# Shaping a minibinder against a solute-binding protein

The starting design is a 67-residue minibinder that lays one strand alongside a strand of its target, a solute-binding protein family 3/N-terminal domain-containing protein from an Acidobacteriota bacterium. All structures and binding effects here are computed, not measured.

Target sequence: MRRLLGMLLLVAAPFYSTHRARACGDKLLILGRPLHFRSRPASILAYAPPGSALEPMLASQQWTTAIAKGRHRVIVILTPERLFQVLKAERFDLILVAWAEATESPARVAGTSFPAVVVPVVANVSRENFRNAEKQYGVAIKSTGKSGEYLSEIDRAVGLHDLRMEAAARGKKNQNRGS

Starting design: MESFTLKLPDGSYYQISEDFDDDFLEYMLSTAYDSLKKYLEYLKKNDPETYEKLKKFLDYYEKKKKQ

The binder's second strand pairs with the backbone of target Val74 and Val76. The following loop meets target Arg71 and Pro41, and the first helix rests against target Arg73 and Glu90. Each design is made from, and compared with, the best so far, called the parent sequence.

## The strands and their surroundings

What does L6A+L54I do in the first strand and second helix?

Result: A predicted loss. Binder Leu6 lies against target Met7, while binder Leu54 has no lasting contact. Alanine may give up useful hydrophobic packing, but the design cannot be placed reliably, so neither replacement can be singled out.

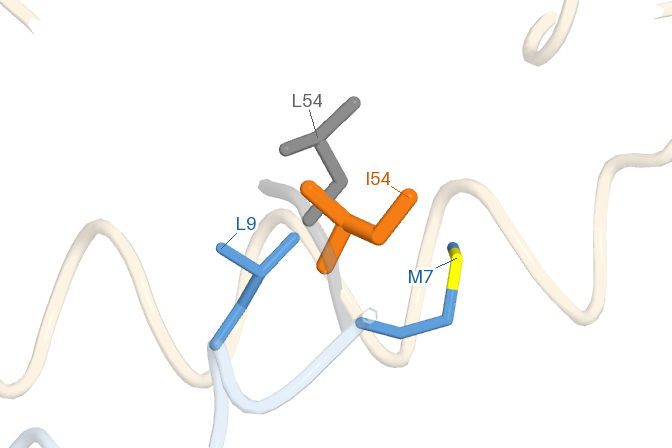
L54I overlaid on the parent's pose, with the old side chain gray, the new one orange, and target Met7 and Leu9 blue. Throughout, dashed lines are the polar contacts of just the one model drawn; the description keeps to bonds found in a majority of the models.

How does S3T+D23E fare, enlarging a first-strand residue and a loop acid?

Result: The predicted loss is large. In the parent sequence, Ser3 touches target Thr64 and Asp23 has no regular partner. Threonine's branch may fit poorly, though there is no dependable model of the new complex.

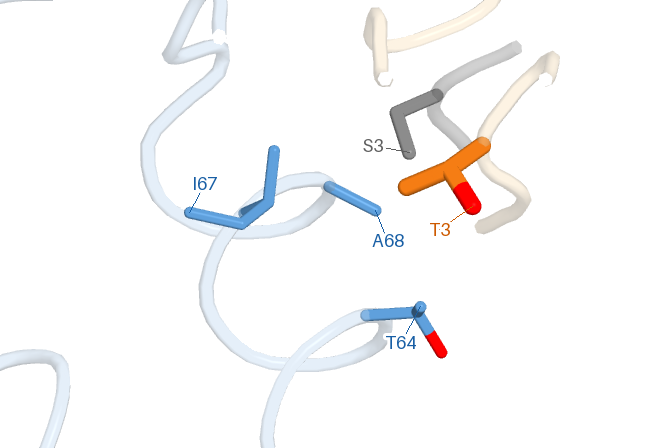
S3T with target Thr64, Ile67 and Ala68.

What follows from Q15T+L54I, in the second strand and second helix?

Result: A predicted loss, with the placement uncertain. Binder Gln15 hydrogen-bonds to target Trp63 and the Leu58 backbone, and threonine is probably too short to do so. L54I appears in both this loss and an earlier one, so it may also contribute.

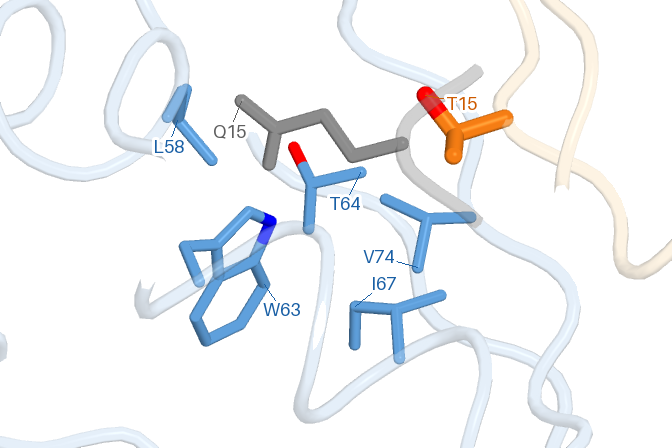
Q15T with target Leu58, Trp63, Thr64, Ile67 and Val74.

What about S17D+D23E, in the second strand and loop?

Result: Predicted binding is essentially unchanged. The binder shifts, and its Asp17 keeps serine's contact with target Ala68 while reaching Arg71, a plausible neighbour for an acid. Binder Glu23 finds no partner. Its tolerance here casts suspicion on S3T in the earlier pair.

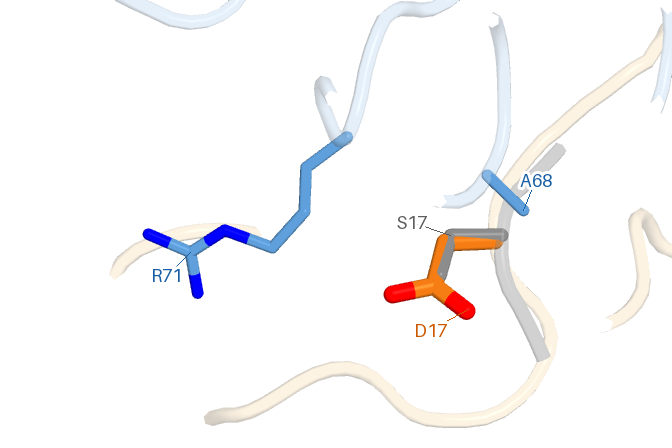
S17D with target Ala68 and Arg71.

How does S3D+D23G compare, adding an acid to the first strand and removing one from the loop?

Result: It brings a predicted loss and no trustworthy pose. Aspartate may suit the spot beside target Thr64 less well than serine, or glycine may loosen the binder's loop.

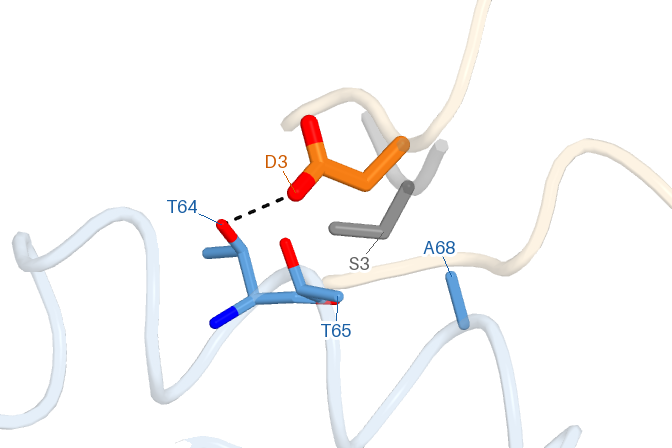
S3D with target Thr64, Thr65 and Ala68.

## The first helix and its neighbours

What happens with F4Q+A32V, in the first strand and first helix?

Result: A large predicted loss. Binder Phe4 rests on target Arg3 and Gly6, and binder Ala32 on target Glu90. Losing the ring or crowding the helix could be responsible, but the new arrangement is unresolved.

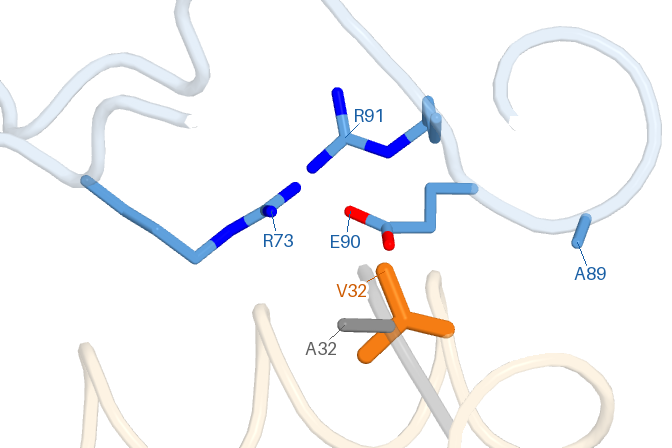
A32V overlaid on the parent's pose, with target Arg73, Ala89, Glu90 and Arg91.

And Y27G+M28H, where the loop enters that helix?

Result: The predicted gain is large, and this becomes the parent sequence. Binder Gly27 gives up tyrosine's contacts with target Pro41, Ala42 and Ser43. Binder His28 takes over that patch, keeps methionine's contact with target Arg73, and hydrogen-bonds to the target Arg71 backbone. The binder shifts, bringing its Asp23 against target Pro41. Glycine's flexibility may let the polar ring settle in, though the replacements are not tested separately.

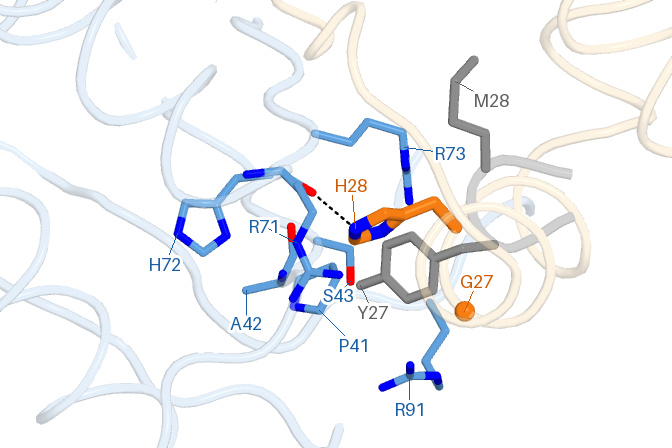
Y27G+M28H with target Pro41, Ala42, Ser43, Arg71 and Arg73.

## The strand edge and the loop

What does Y13I+S17N do along the second strand?

Result: A large predicted loss, without a reliable pose. Binder Tyr13 and Ser17 make backbone hydrogen bonds to target Val76 and His72 respectively, and the tyrosine also leans on Val76. Either replacement might disturb this pairing.

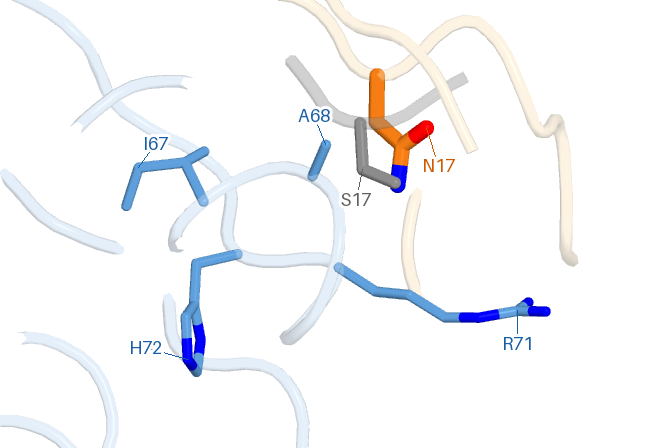
S17N with target Ile67, Ala68, Arg71 and His72.

Where does S3T+D23L lead, in the first strand and loop?

Result: To a large predicted loss. Binder Thr3 touches target Thr64, Ile67 and Ala68 but lacks serine's hydrogen bond to the Thr64 backbone, and binder Leu23 loses target Pro41. The pose moves, and binder Ser17 no longer pairs with target His72. Added packing apparently fails to compensate.

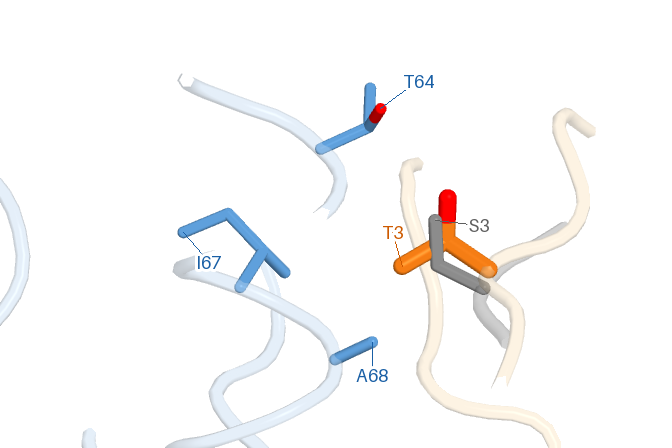
S3T with target Thr64, Ile67 and Ala68.

What comes of F24Y+D59E, in the loop and second helix?

Result: A predicted gain, and both replacements carry forward. Binder Tyr24 keeps phenylalanine's contact with target Arg71 and adds Pro41, while binder Ser12 gains a hydrogen bond to the target Leu78 backbone. Neither acid at binder position 59 holds a contact, making tyrosine the likelier, though unproven, contributor.

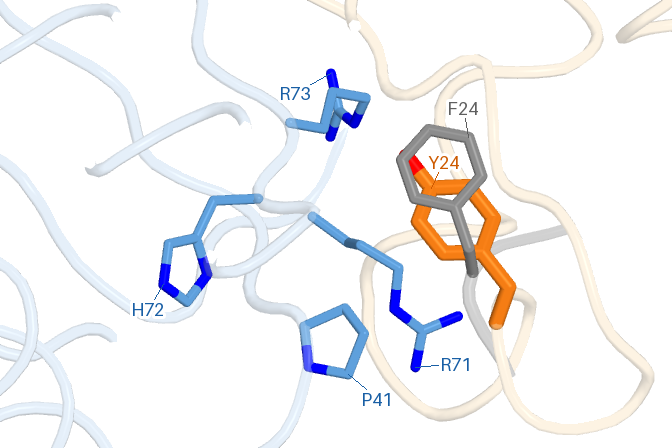
F24Y with target Pro41, Arg71, His72 and Arg73.

How does the second strand take Q15I+S17N?

Result: A predicted gain makes this the parent sequence. Binder Ile15 loses glutamine's hydrogen bond to target Thr64 but still pairs with Val74 and lies against Ile67, a natural partner for a hydrophobic side chain. Binder Asn17 stays against target Arg71 and adds a hydrogen bond to the Ala68 backbone. Binder Asp23 and Tyr24 also gain polar links to target Arg71. Asparagine is thus acceptable here, suggesting that Y13I drives the earlier loss.

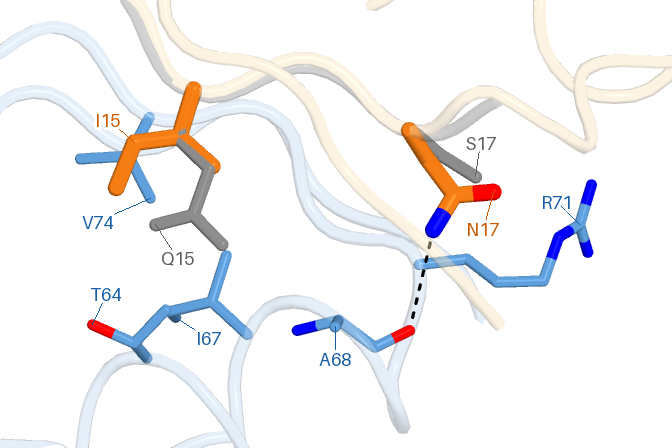
Q15I+S17N with target Thr64, Ile67, Ala68, Arg71 and Val74.

What is the effect of Y13W+D19L, in the second strand and loop?

Result: A large loss is predicted. Binder Trp13 retains the contacts with target Val76, and binder Leu19 keeps its backbone bond to target Arg71 while adding packing. Binder Ser12, Tyr14 and Ile16 lose contacts, although others appear. Removing an acid near arginine may matter, but the local contacts do not explain the outcome.

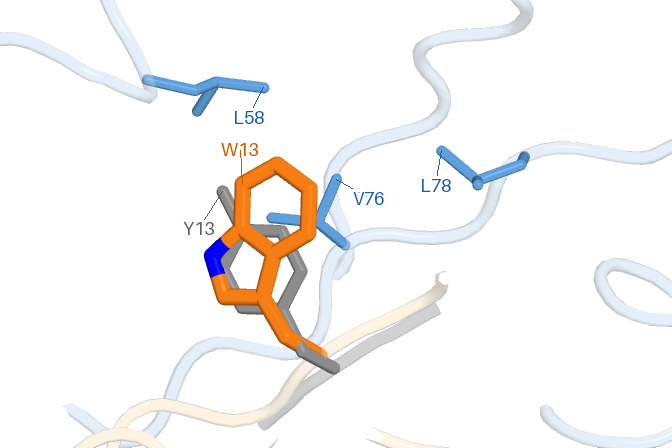
Y13W with target Leu58, Val76 and Leu78.

How does the loop respond to D21Y+Y24A?

Result: With a large predicted loss and no credible placement. Binder Asp21 forms a salt bridge with target Arg71, while binder Tyr24 covers target Pro41 and Arg71. Removing both the charge and that ring probably undoes the loop's grip.

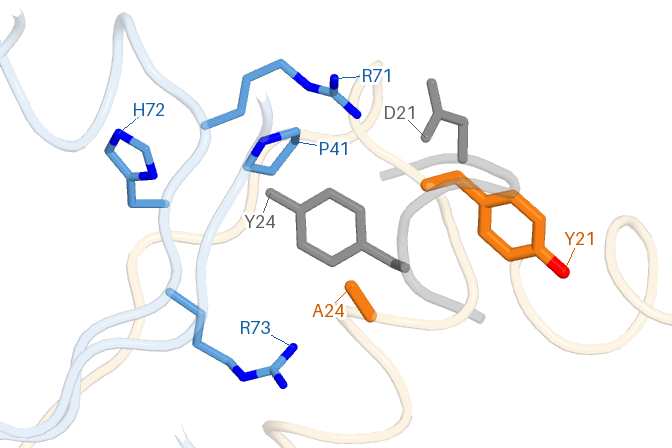
D21Y+Y24A overlaid on the parent's pose, with target Pro41, Arg71, His72 and Arg73.

## The second strand and the helix face

What does Y13I+A32L do across strand and helix?

Result: The design shows a large predicted loss. Binder Ile13 preserves the contacts with target Val76, whereas binder Leu32 keeps target Arg73 but loses Glu90. Leucine may be too bulky, as valine may be, yet Y13I also features in an earlier loss.

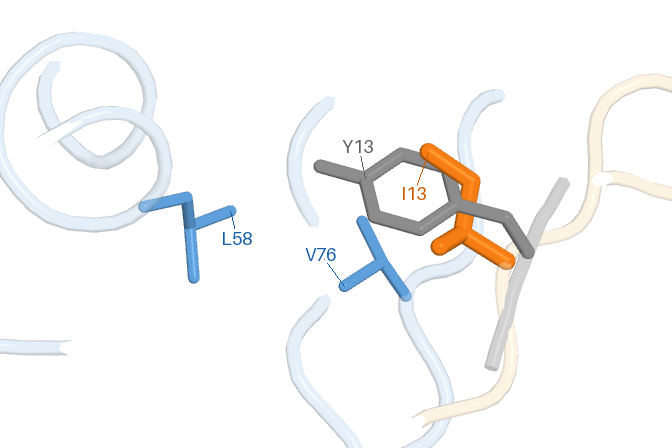
Y13I with target Leu58 and Val76.

What about I15M+Y39E, in the same two elements?

Result: A large predicted loss. Binder Met15 keeps isoleucine's contacts and adds target Thr64. Binder Tyr39 hydrogen-bonds to target Arg82, but glutamate only grazes it despite the opposite charge, perhaps for lack of reach. The pose also shifts, moving binder His28 from target Arg91 toward Pro41.

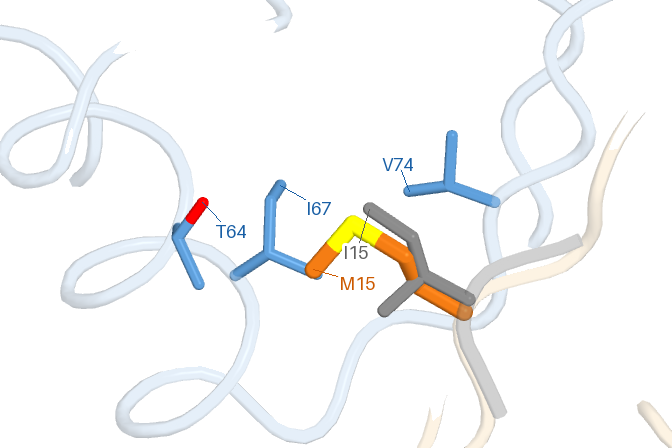
I15M with target Thr64, Ile67 and Val74.

How does H28F+T31K fare within the first helix?

Result: The predicted loss is large. In this parent sequence, His28 lies against target Arg91, Phe92 and Asp93 and hydrogen-bonds to His161. Phenylalanine cannot make that bond and meets target Arg73 instead. Binder Lys31 gains a salt bridge with target Asp93, but loses threonine's packing against target Glu90 and approaches the positive Arg40. Lost polarity and repulsion could both contribute.

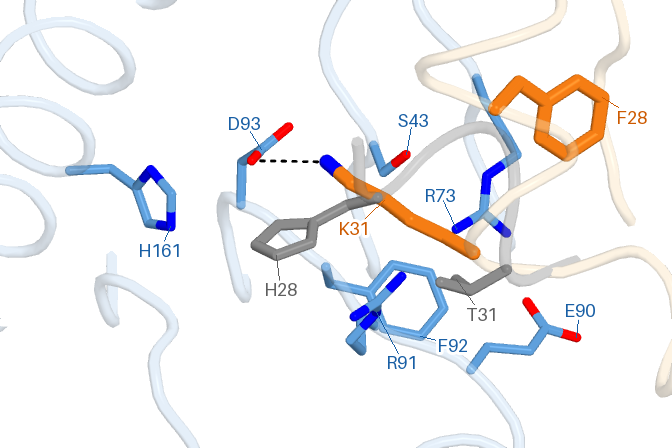
H28F+T31K with target Arg73, Glu90, Arg91, Phe92, Asp93 and His161.

## The whole interface

The best design carries Q15I+S17N+F24Y+Y27G+M28H+D59E, a large predicted gain over the start, with a confidently modelled interface.

Final design: MESFTLKLPDGSYYIINEDFDDDYLEGHLSTAYDSLKKYLEYLKKNDPETYEKLKKFLEYYEKKKKQ

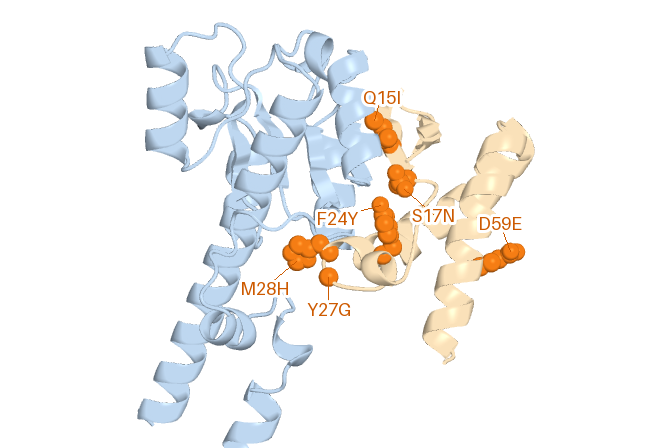
The final complex, with the target pale blue, the binder pale orange, and side chains that differ from the start as orange spheres.

The predictions favor a binder strand paired with target Val74 and Val76, carrying aromatic Tyr13, hydrophobic Ile15 and a small polar residue such as Asn17. Around target Arg71, they favor acids at binder positions 21 and 23, with Tyr24 spanning to target Pro41. At the binder's first helix, they favor flexible Gly27 leading into polar His28, compact Thr31 and Ala32 against target Glu90, and Tyr39 reaching target Arg82.

They disfavor designs that replace binder Ser3 or Tyr13, enlarge Ala32, strip the loop's acids, or put phenylalanine and lysine at binder positions 28 and 31. Because the replacements come in pairs, each single-position preference remains an inference.